# Design review: a minibinder against a DUF3574 domain-containing protein

A proline at the start of a helix was the landmark of this site on the target, a DUF3574 domain-containing protein from Alphaproteobacteria. Glutamates flanked it, and the helix ran on through leucine and alanine toward a polar stretch with an arginine.

Target sequence: MRAVILAAAWLVLVAGTNASSAESAATSCQLINGKSMTQAELLFGRRIAGHGRVSDAQWSDFLLKEVTPRFPDGLTQLRAFGQWRDPDTGRITREPSFVVRIIAAETPETLARLTQISTAYRQRFHQQSVGLTLSTTCASF

Starting minibinder, 66 residues: DAEEKYEELMEKYKDSIKKTSRVSLPKGGEYVLYYDKKGDALIIVLFREKDGKLVPSQVVDVPASN

In silico complex, binder last:
Amino acid sequence: MRAVILAAAWLVLVAGTNASSAESAATSCQLINGKSMTQAELLFGRRIAGHGRVSDAQWSDFLLKEVTPRFPDGLTQLRAFGQWRDPDTGRITREPSFVVRIIAAETPETLARLTQISTAYRQRFHQQSVGLTLSTTCASF
Amino acid sequence: DAEEKYEELMEKYKDSIKKTSRVSLPKGGEYVLYYDKKGDALIIVLFREKDGKLVPSQVVDVPASN
């Protein structure tokens, strides 16, 4: 989480203690009539232990029942293909995946809803984990 | 009251909490997340600085918040 925020802190720290750099960043967000928000990405692997994978129908049902109700103001989903090292075997695995991007308020409730989605996916599809990345962004809607 | 809620939830989940994760915030304060042994989140607390101390500012009971 701190590493994701480092990009914003990096902008503040460029050129040392220069007040102009901090003013420029604030002005950029104002120019797009934006505000500081959480940008979250959930990374869902579709391989199910044993045989098979999460189907498009199963995914659509999961999205409808678990994701949309928690973030009804909007989300973006991306069909993707993931690769990672299996921590149990050490082998590289590759699988179809989904990425869900959510831009929401910077609150503990946002984090709670993201963790509830992760829990629901792991329980429904017997997954070890769901990837989650967080950053702070300037967003306008 | 956030401190009362924090103490209530720590007691509620005292036997379930197995892992804790902390993240410091750039503007001061920190998030603390408490997990059970399965890796499911139980409590999320936002601590803010007040008079040089970190105190609970917002507290969420994750299983109950939906």

No assay was run: every structure and every outcome here came from computation. Each candidate was built on the best design so far, called the reference, and compared with it. Swaps were always in the binder, and the residues they are said to touch were the target's.

## 1. V60R

Binder V60, in strand 4, rested against target P108 and E109. The V60R candidate was predicted to bind more loosely than the reference. It could not be placed reliably on the target. A long, charged arginine probably suited the proline ring less well than a compact valine, even with a glutamate nearby.

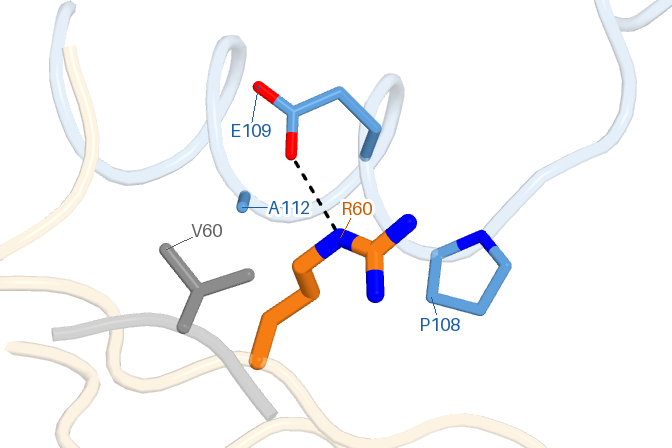
V60R beside target P108, E109 and A112, with the old side chain gray, the new one orange and target residues blue. The close-ups each come from a single predicted structure, whose polar contacts are dashed; the text goes by what most predictions agree on, which may be fewer bonds.

## 2. K38H

Binder K38, in a loop, only grazed target R122 and Q123. Engineered into the reference, K38H roughly preserved predicted binding, and it was not carried forward. H38 made a backbone hydrogen bond to R122, which apparently added little.

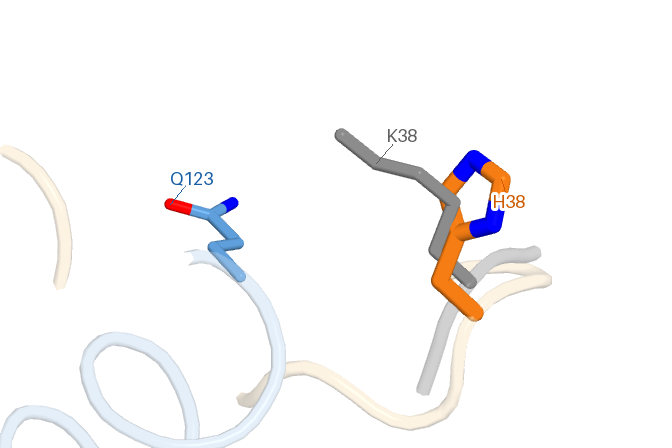
K38H beside target Q123.

## 3. P26D + D40G

Of these two binder loop residues, P26 had no lasting target contact, while D40 lay against T119, hydrogen-bonded to it and formed a salt bridge with R122. Given P26D + D40G, predicted binding dropped. No dependable binding geometry emerged. Glycine could not supply the salt bridge, but losing the proline might also have loosened its loop.

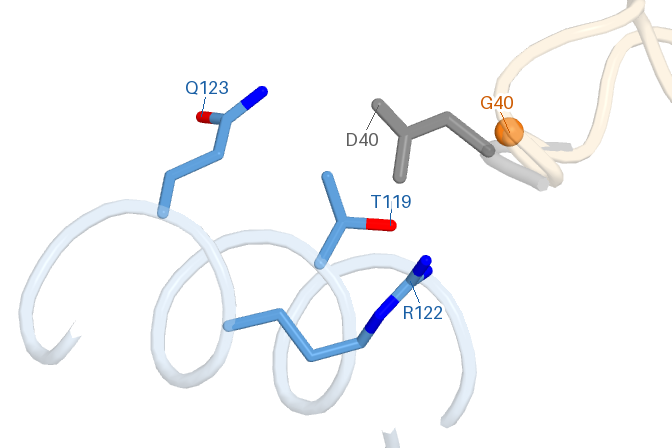
D40G beside target T119, R122 and Q123.

## 4. I44E + V62E

Binder I44, in strand 3, covered target P108, L111 and A112. Loop residue V62 touched A112 and Q116, with a backbone hydrogen bond to the latter. Here I44E + V62E lowered predicted binding sharply, leaving the binder's position uncertain. Burying carboxylates against a largely nonpolar surface was probably costly, though neither swap was tested alone.

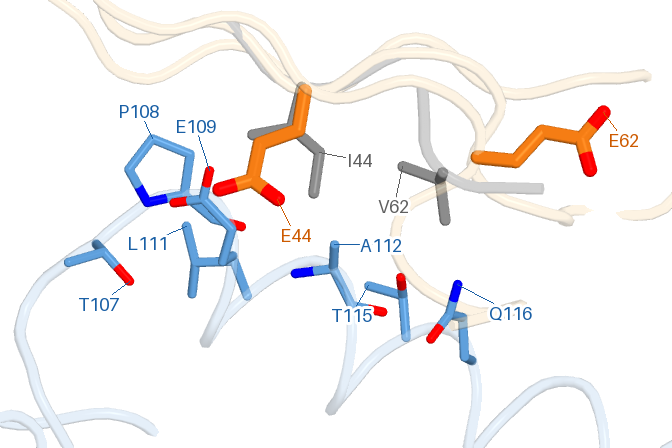
I44E + V62E laid onto the earlier design's pose, with target residues including P108, L111, A112 and Q116.

## 5. D40L + V60H

Binder D40 engaged target T119 and R122, while V60 met P108 and E109 at the other end of the site. When introduced together, D40L + V60H impaired modelled binding. The complex had no reliable arrangement. Leucine could not replace the aspartate's polar bonds, and histidine was bulkier and more polar than valine, so either could have been responsible.

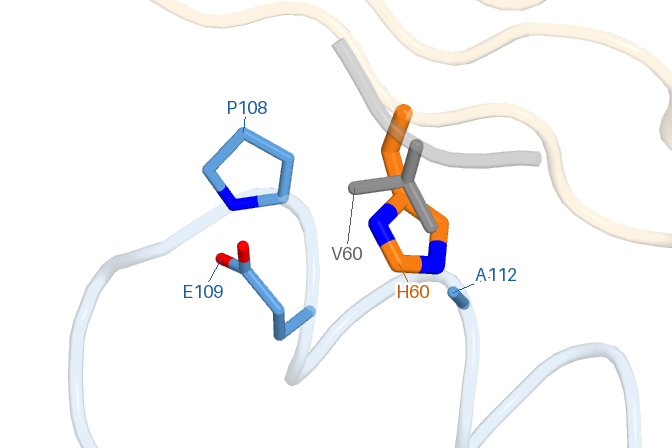
V60H beside target P108, E109 and A112.

## 6. D40G + I44V

These swaps shortened binder D40, the partner of target T119 and R122, and I44, which sat over P108, L111 and A112. With both in place, the target was predicted to be engaged far worse than by the reference, and no clear placement emerged. The loss exceeded that of candidate 3, which shared D40G, hinting that even one carbon at position 44 mattered.

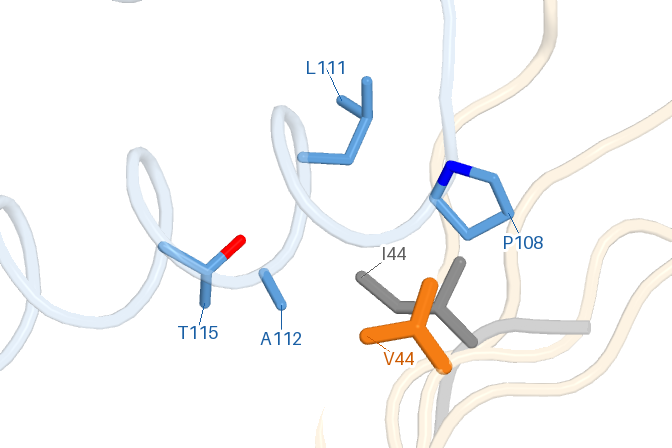
I44V beside target P108, L111, A112 and T115.

## 7. K38L + V62W

Binder K38 brushed target R122 and Q123, while V62 lay against A112 and Q116. The K38L + V62W candidate came out much looser than the reference in the prediction. Its contacts could not be assigned with confidence. Tryptophan may have been too large for the valine's place against the helix, although a cost from K38L was not excluded.

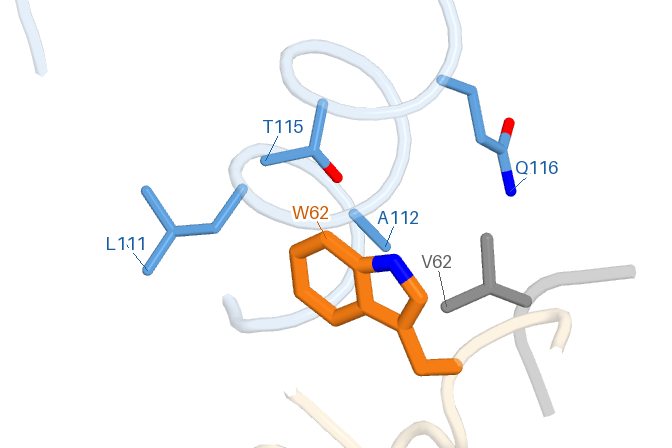
V62W beside target L111, A112, T115 and Q116.

## 8. Y31F

Binder Y31, in strand 2, leaned on target P108 and L111. Built into the reference, Y31F tightened predicted binding, and this candidate became the reference.

The binder shifted, and F31 reached E106 and T107 while keeping P108 and L111. Elsewhere, binder P26 came against target T136, and binder N66 hydrogen-bonded to target R70. Removing the hydroxyl plausibly let the ring settle in without the cost of burying a polar group.

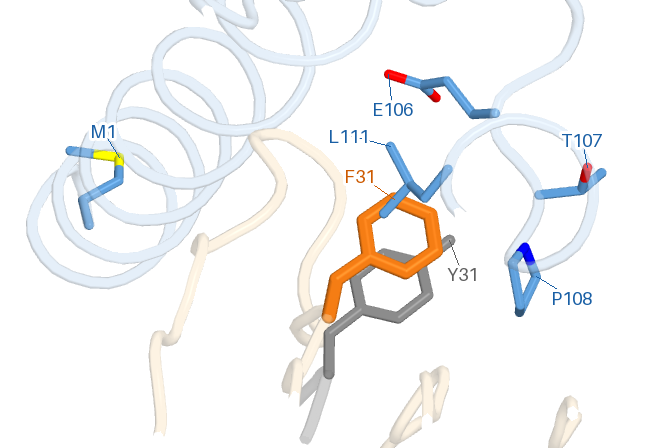
Y31F with target residues including E106, T107, P108 and L111.

## 9. V60A + N66D

Binder V60 still touched target P108 and E109, and the terminal N66 now bonded to R70. Given V60A + N66D, computed binding fell steeply, with no trustworthy placement. Alanine probably covered too little of the proline. Aspartate could in principle have paired with R70, but its separate effect remained unknown.

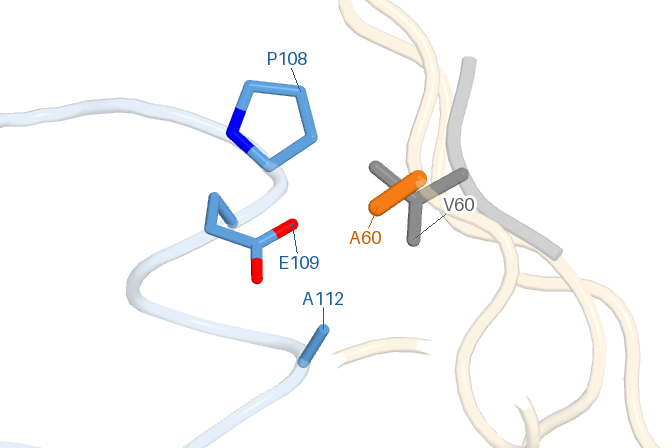
V60A beside target P108, E109 and A112.

## 10. L25A + V62R

Binder L25, in strand 1, skimmed target E106, while V62 touched A112 and kept its backbone hydrogen bond to Q116. Here L25A + V62R greatly lowered expected binding. The bound arrangement was left in doubt. Arginine may have been too long and polar to sit over A112, and trimming L25 may have disturbed the binder's own packing.

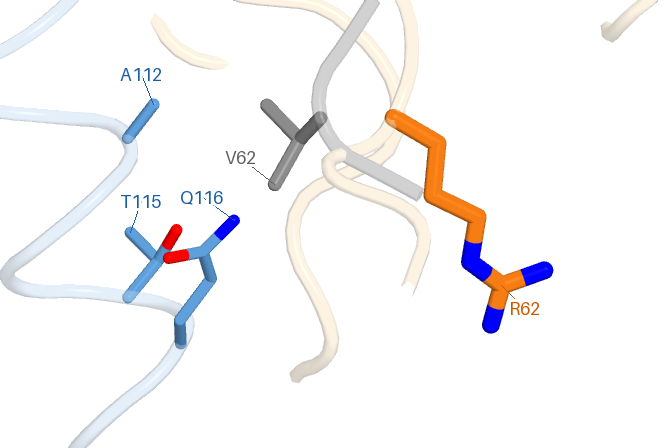
V62R beside target A112, T115 and Q116.

## 11. Y35F + K38N

Binder Y35, in strand 2, had no persistent target contact, and K38 by now made a backbone hydrogen bond to target R122. When introduced, Y35F + K38N improved predicted binding, and both swaps joined the reference.

F35 stayed off the interface and N38 kept the same backbone bond, so the contacts did not explain the gain. Removing a positive charge near R122 was one possible cause, and better packing within the binder was another.

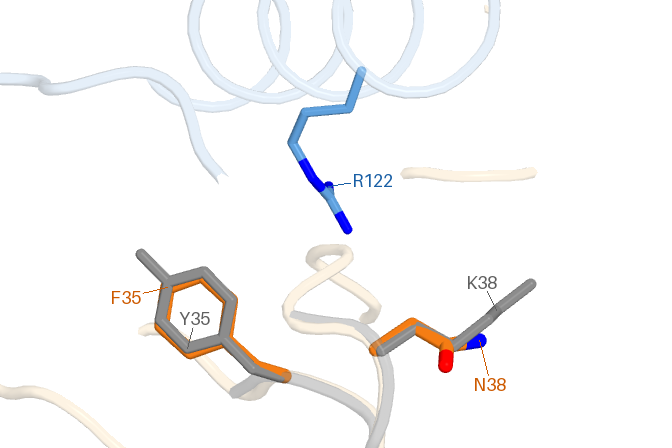
Y35F + K38N with target R122.

## 12. A41G + L46A

Binder A41, in a loop, sat against target T115, and L46, in strand 3, against P108. With A41G + L46A in place, modelled engagement of the target was far worse than for the reference.

The binder moved, leaving G41 scarcely in reach of T115, although A46 still met P108 and binder S65 gained a backbone hydrogen bond to Q116. Both swaps removed nonpolar bulk, and the new bond apparently could not make up for thinner packing.

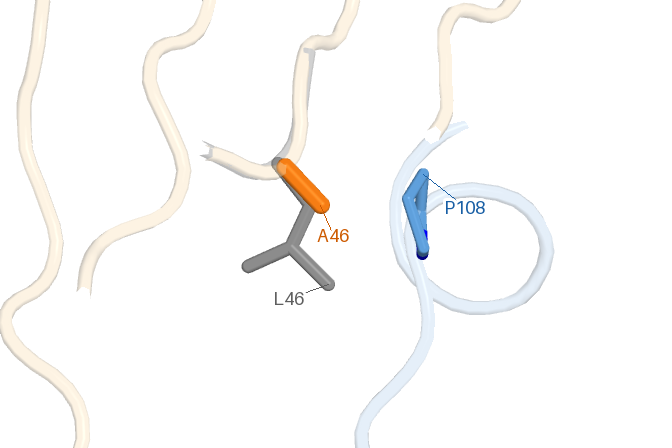
L46A beside target P108.

## 13. S24P + K27H

Binder S24, in strand 1, made only glancing contact with target V4, as did loop residue K27 with target S36. Engineered into the reference, S24P + K27H tightened computed binding, and both swaps were carried forward.

H27 hydrogen-bonded to target E106, while P24 had no consistent target contact. The new bond offered a plausible reason, but the proline might also have helped by stiffening the approach to the loop.

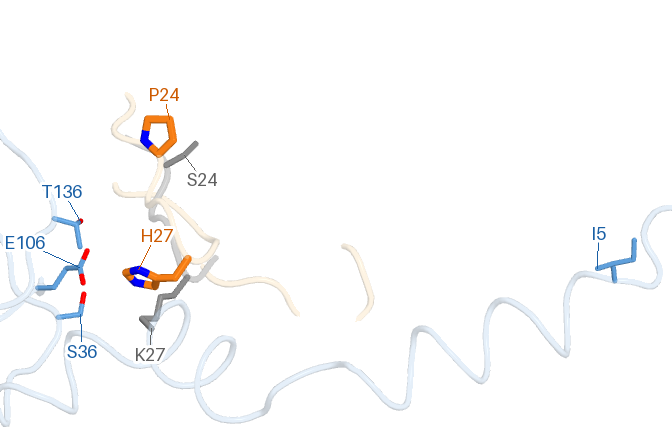
S24P + K27H with target I5, S36, E106 and T136.

## 14. H27S + V62I

Binder H27 bonded to target E106, and V62 contacted A112 and Q116. Given H27S + V62I, predicted binding dropped a long way. S27 made no stable contact, and I62 kept A112 but lost both the packing and the backbone bond at Q116. Serine was probably too short for the E106 bond, and isoleucine's extra carbon may have displaced its loop.

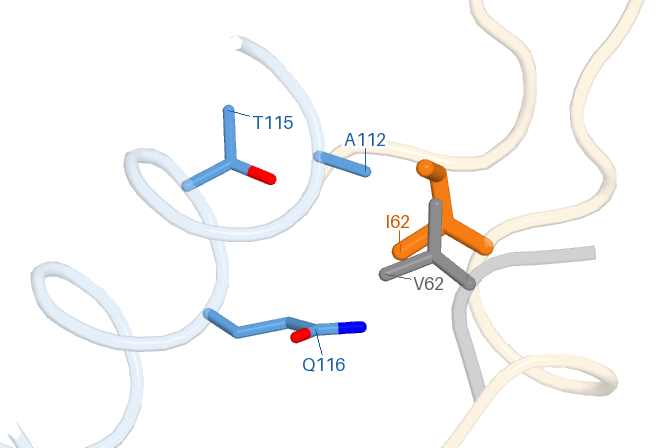
V62I beside target A112, T115 and Q116.

## 15. H27S + Q58Y

Binder H27 supplied the bond to target E106, while Q58, in strand 4, lay on P108. Here H27S + Q58Y lowered modelled binding severely. Y58 still touched P108, but S27 merely brushed E106. The hydrogen bond lost in both H27S candidates was a likely contributor, though neither isolated that swap.

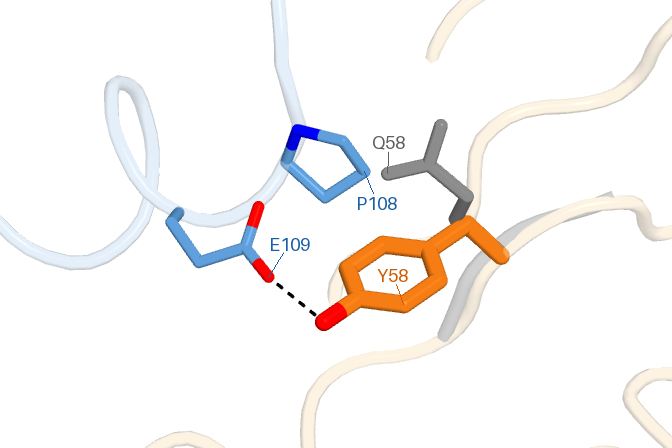
Q58Y beside target P108 and E109, with the old binder laid onto the new pose.

## 16. L33T

Binder L33, in strand 2, pressed against target L111. When introduced alone, L33T badly impaired predicted binding, and the binder could no longer be positioned with confidence. The shorter, more polar threonine presumably failed to replace the hydrophobic contact between the two leucines.

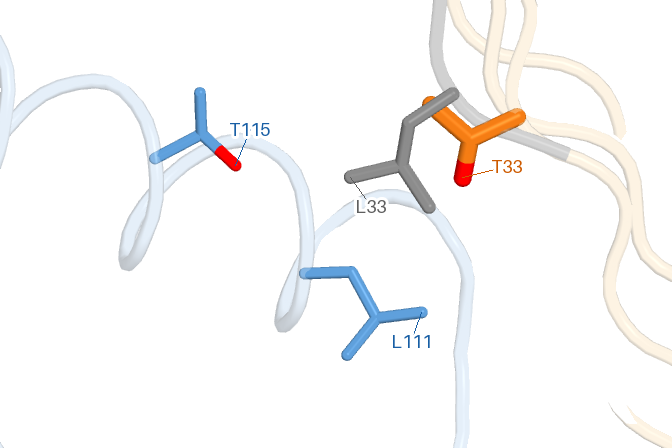
L33T beside target L111 and T115.

## 17. F31V + L33D

Binder F31 spanned target E106, T107, P108 and L111, and L33 shared L111 with it. With F31V + L33D in place, the target was expected to be held far less well than by the reference. No convincing complex emerged. A charge at position 33 probably removed the same packing that threonine had, while valine lacked the reach of the phenyl ring.

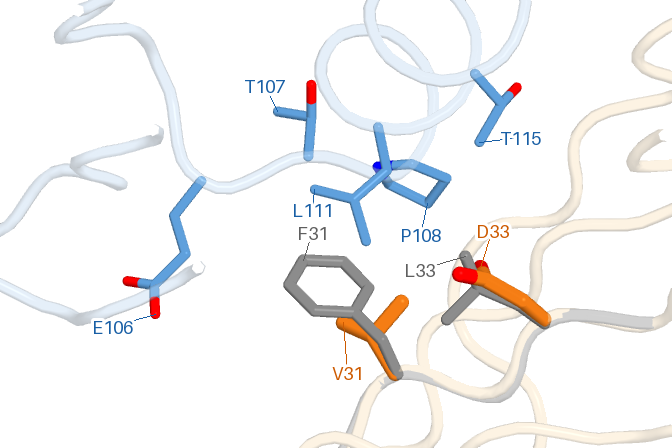
F31V + L33D laid onto the earlier design's pose, with target E106, T107, P108, L111 and T115.

## 18. G39E

Binder G39, in a loop, had only marginal contact with target R122. The G39E candidate was predicted to be looser than the reference. E39 gained a backbone hydrogen bond to R122 but no salt bridge, and its contacts did not account for the loss. The loop may have relied on a backbone shape that glycine adopts more easily.

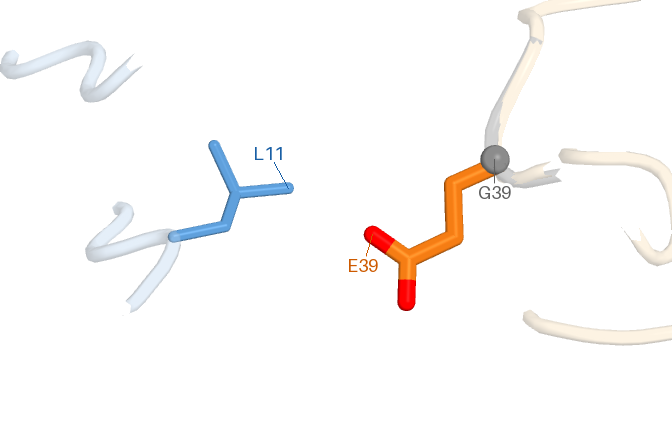
G39E with target L11, the old binder laid onto the new pose.

## 19. F31R + N38W

Binder F31 lay across target E106, T107, P108 and L111, and N38 made a backbone hydrogen bond to R122. Built into the reference, F31R + N38W greatly loosened predicted binding.

W38 kept the backbone bond, but R31 touched only L111. The binder shifted, and its P26, L33 and S65 lost their contacts with target T136, L111 and Q116, respectively. Loss of the phenyl ring seemed the likelier cause, although the bulky tryptophan could have contributed.

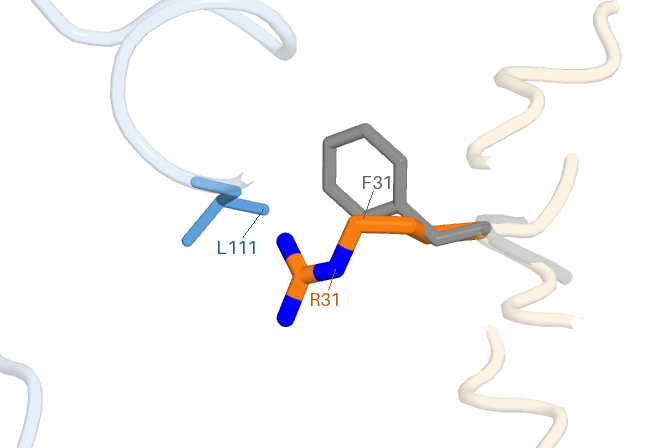
F31R beside target L111, with the old binder laid onto the new pose.

## The final design and what the target wanted

Candidate 13 was the best overall. It carried Y31F + Y35F + K38N + S24P + K27H, had a confidently modelled interface and was predicted to bind far better than the start.

Final sequence: DAEEKYEELMEKYKDSIKKTSRVPLPHGGEFVLYFDKNGDALIIVLFREKDGKLVPSQVVDVPASN

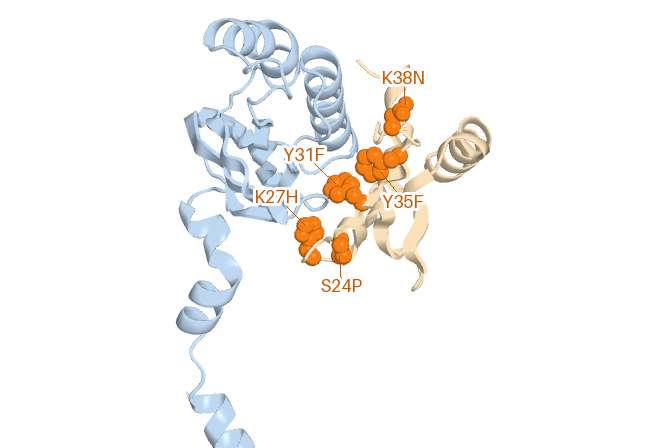
The final complex, with the target pale blue, the binder pale orange and side chains that differ from the start as orange spheres.

The predictions favored a closely fitted, mostly nonpolar face over target P108, L111 and A112, formed by binder F31, L33, I44, L46, V60 and V62, with Q58 alongside. Single swaps supported phenylalanine over tyrosine at 31, leucine over threonine at 33 and valine over arginine at 60. The case for isoleucine at 44, leucine at 46 and a compact valine at 62 rested on paired swaps.

Around that face, the favored design placed polar partners: binder H27 for target E106, D40 for T119 and R122, and S65 for Q116. Backbone hydrogen bonds linked binder N38 to R122 and V62 to Q116, while the small binder residues P26 and A41 covered T136 and T115.

The predictions argued against putting charge on the nonpolar face, shrinking or enlarging its aliphatic side chains, or replacing binder G39 with glutamate. They favored keeping the hydrogen-bonding histidine at 27 and the acidic side chain at 40, though their loss was only tested alongside other swaps.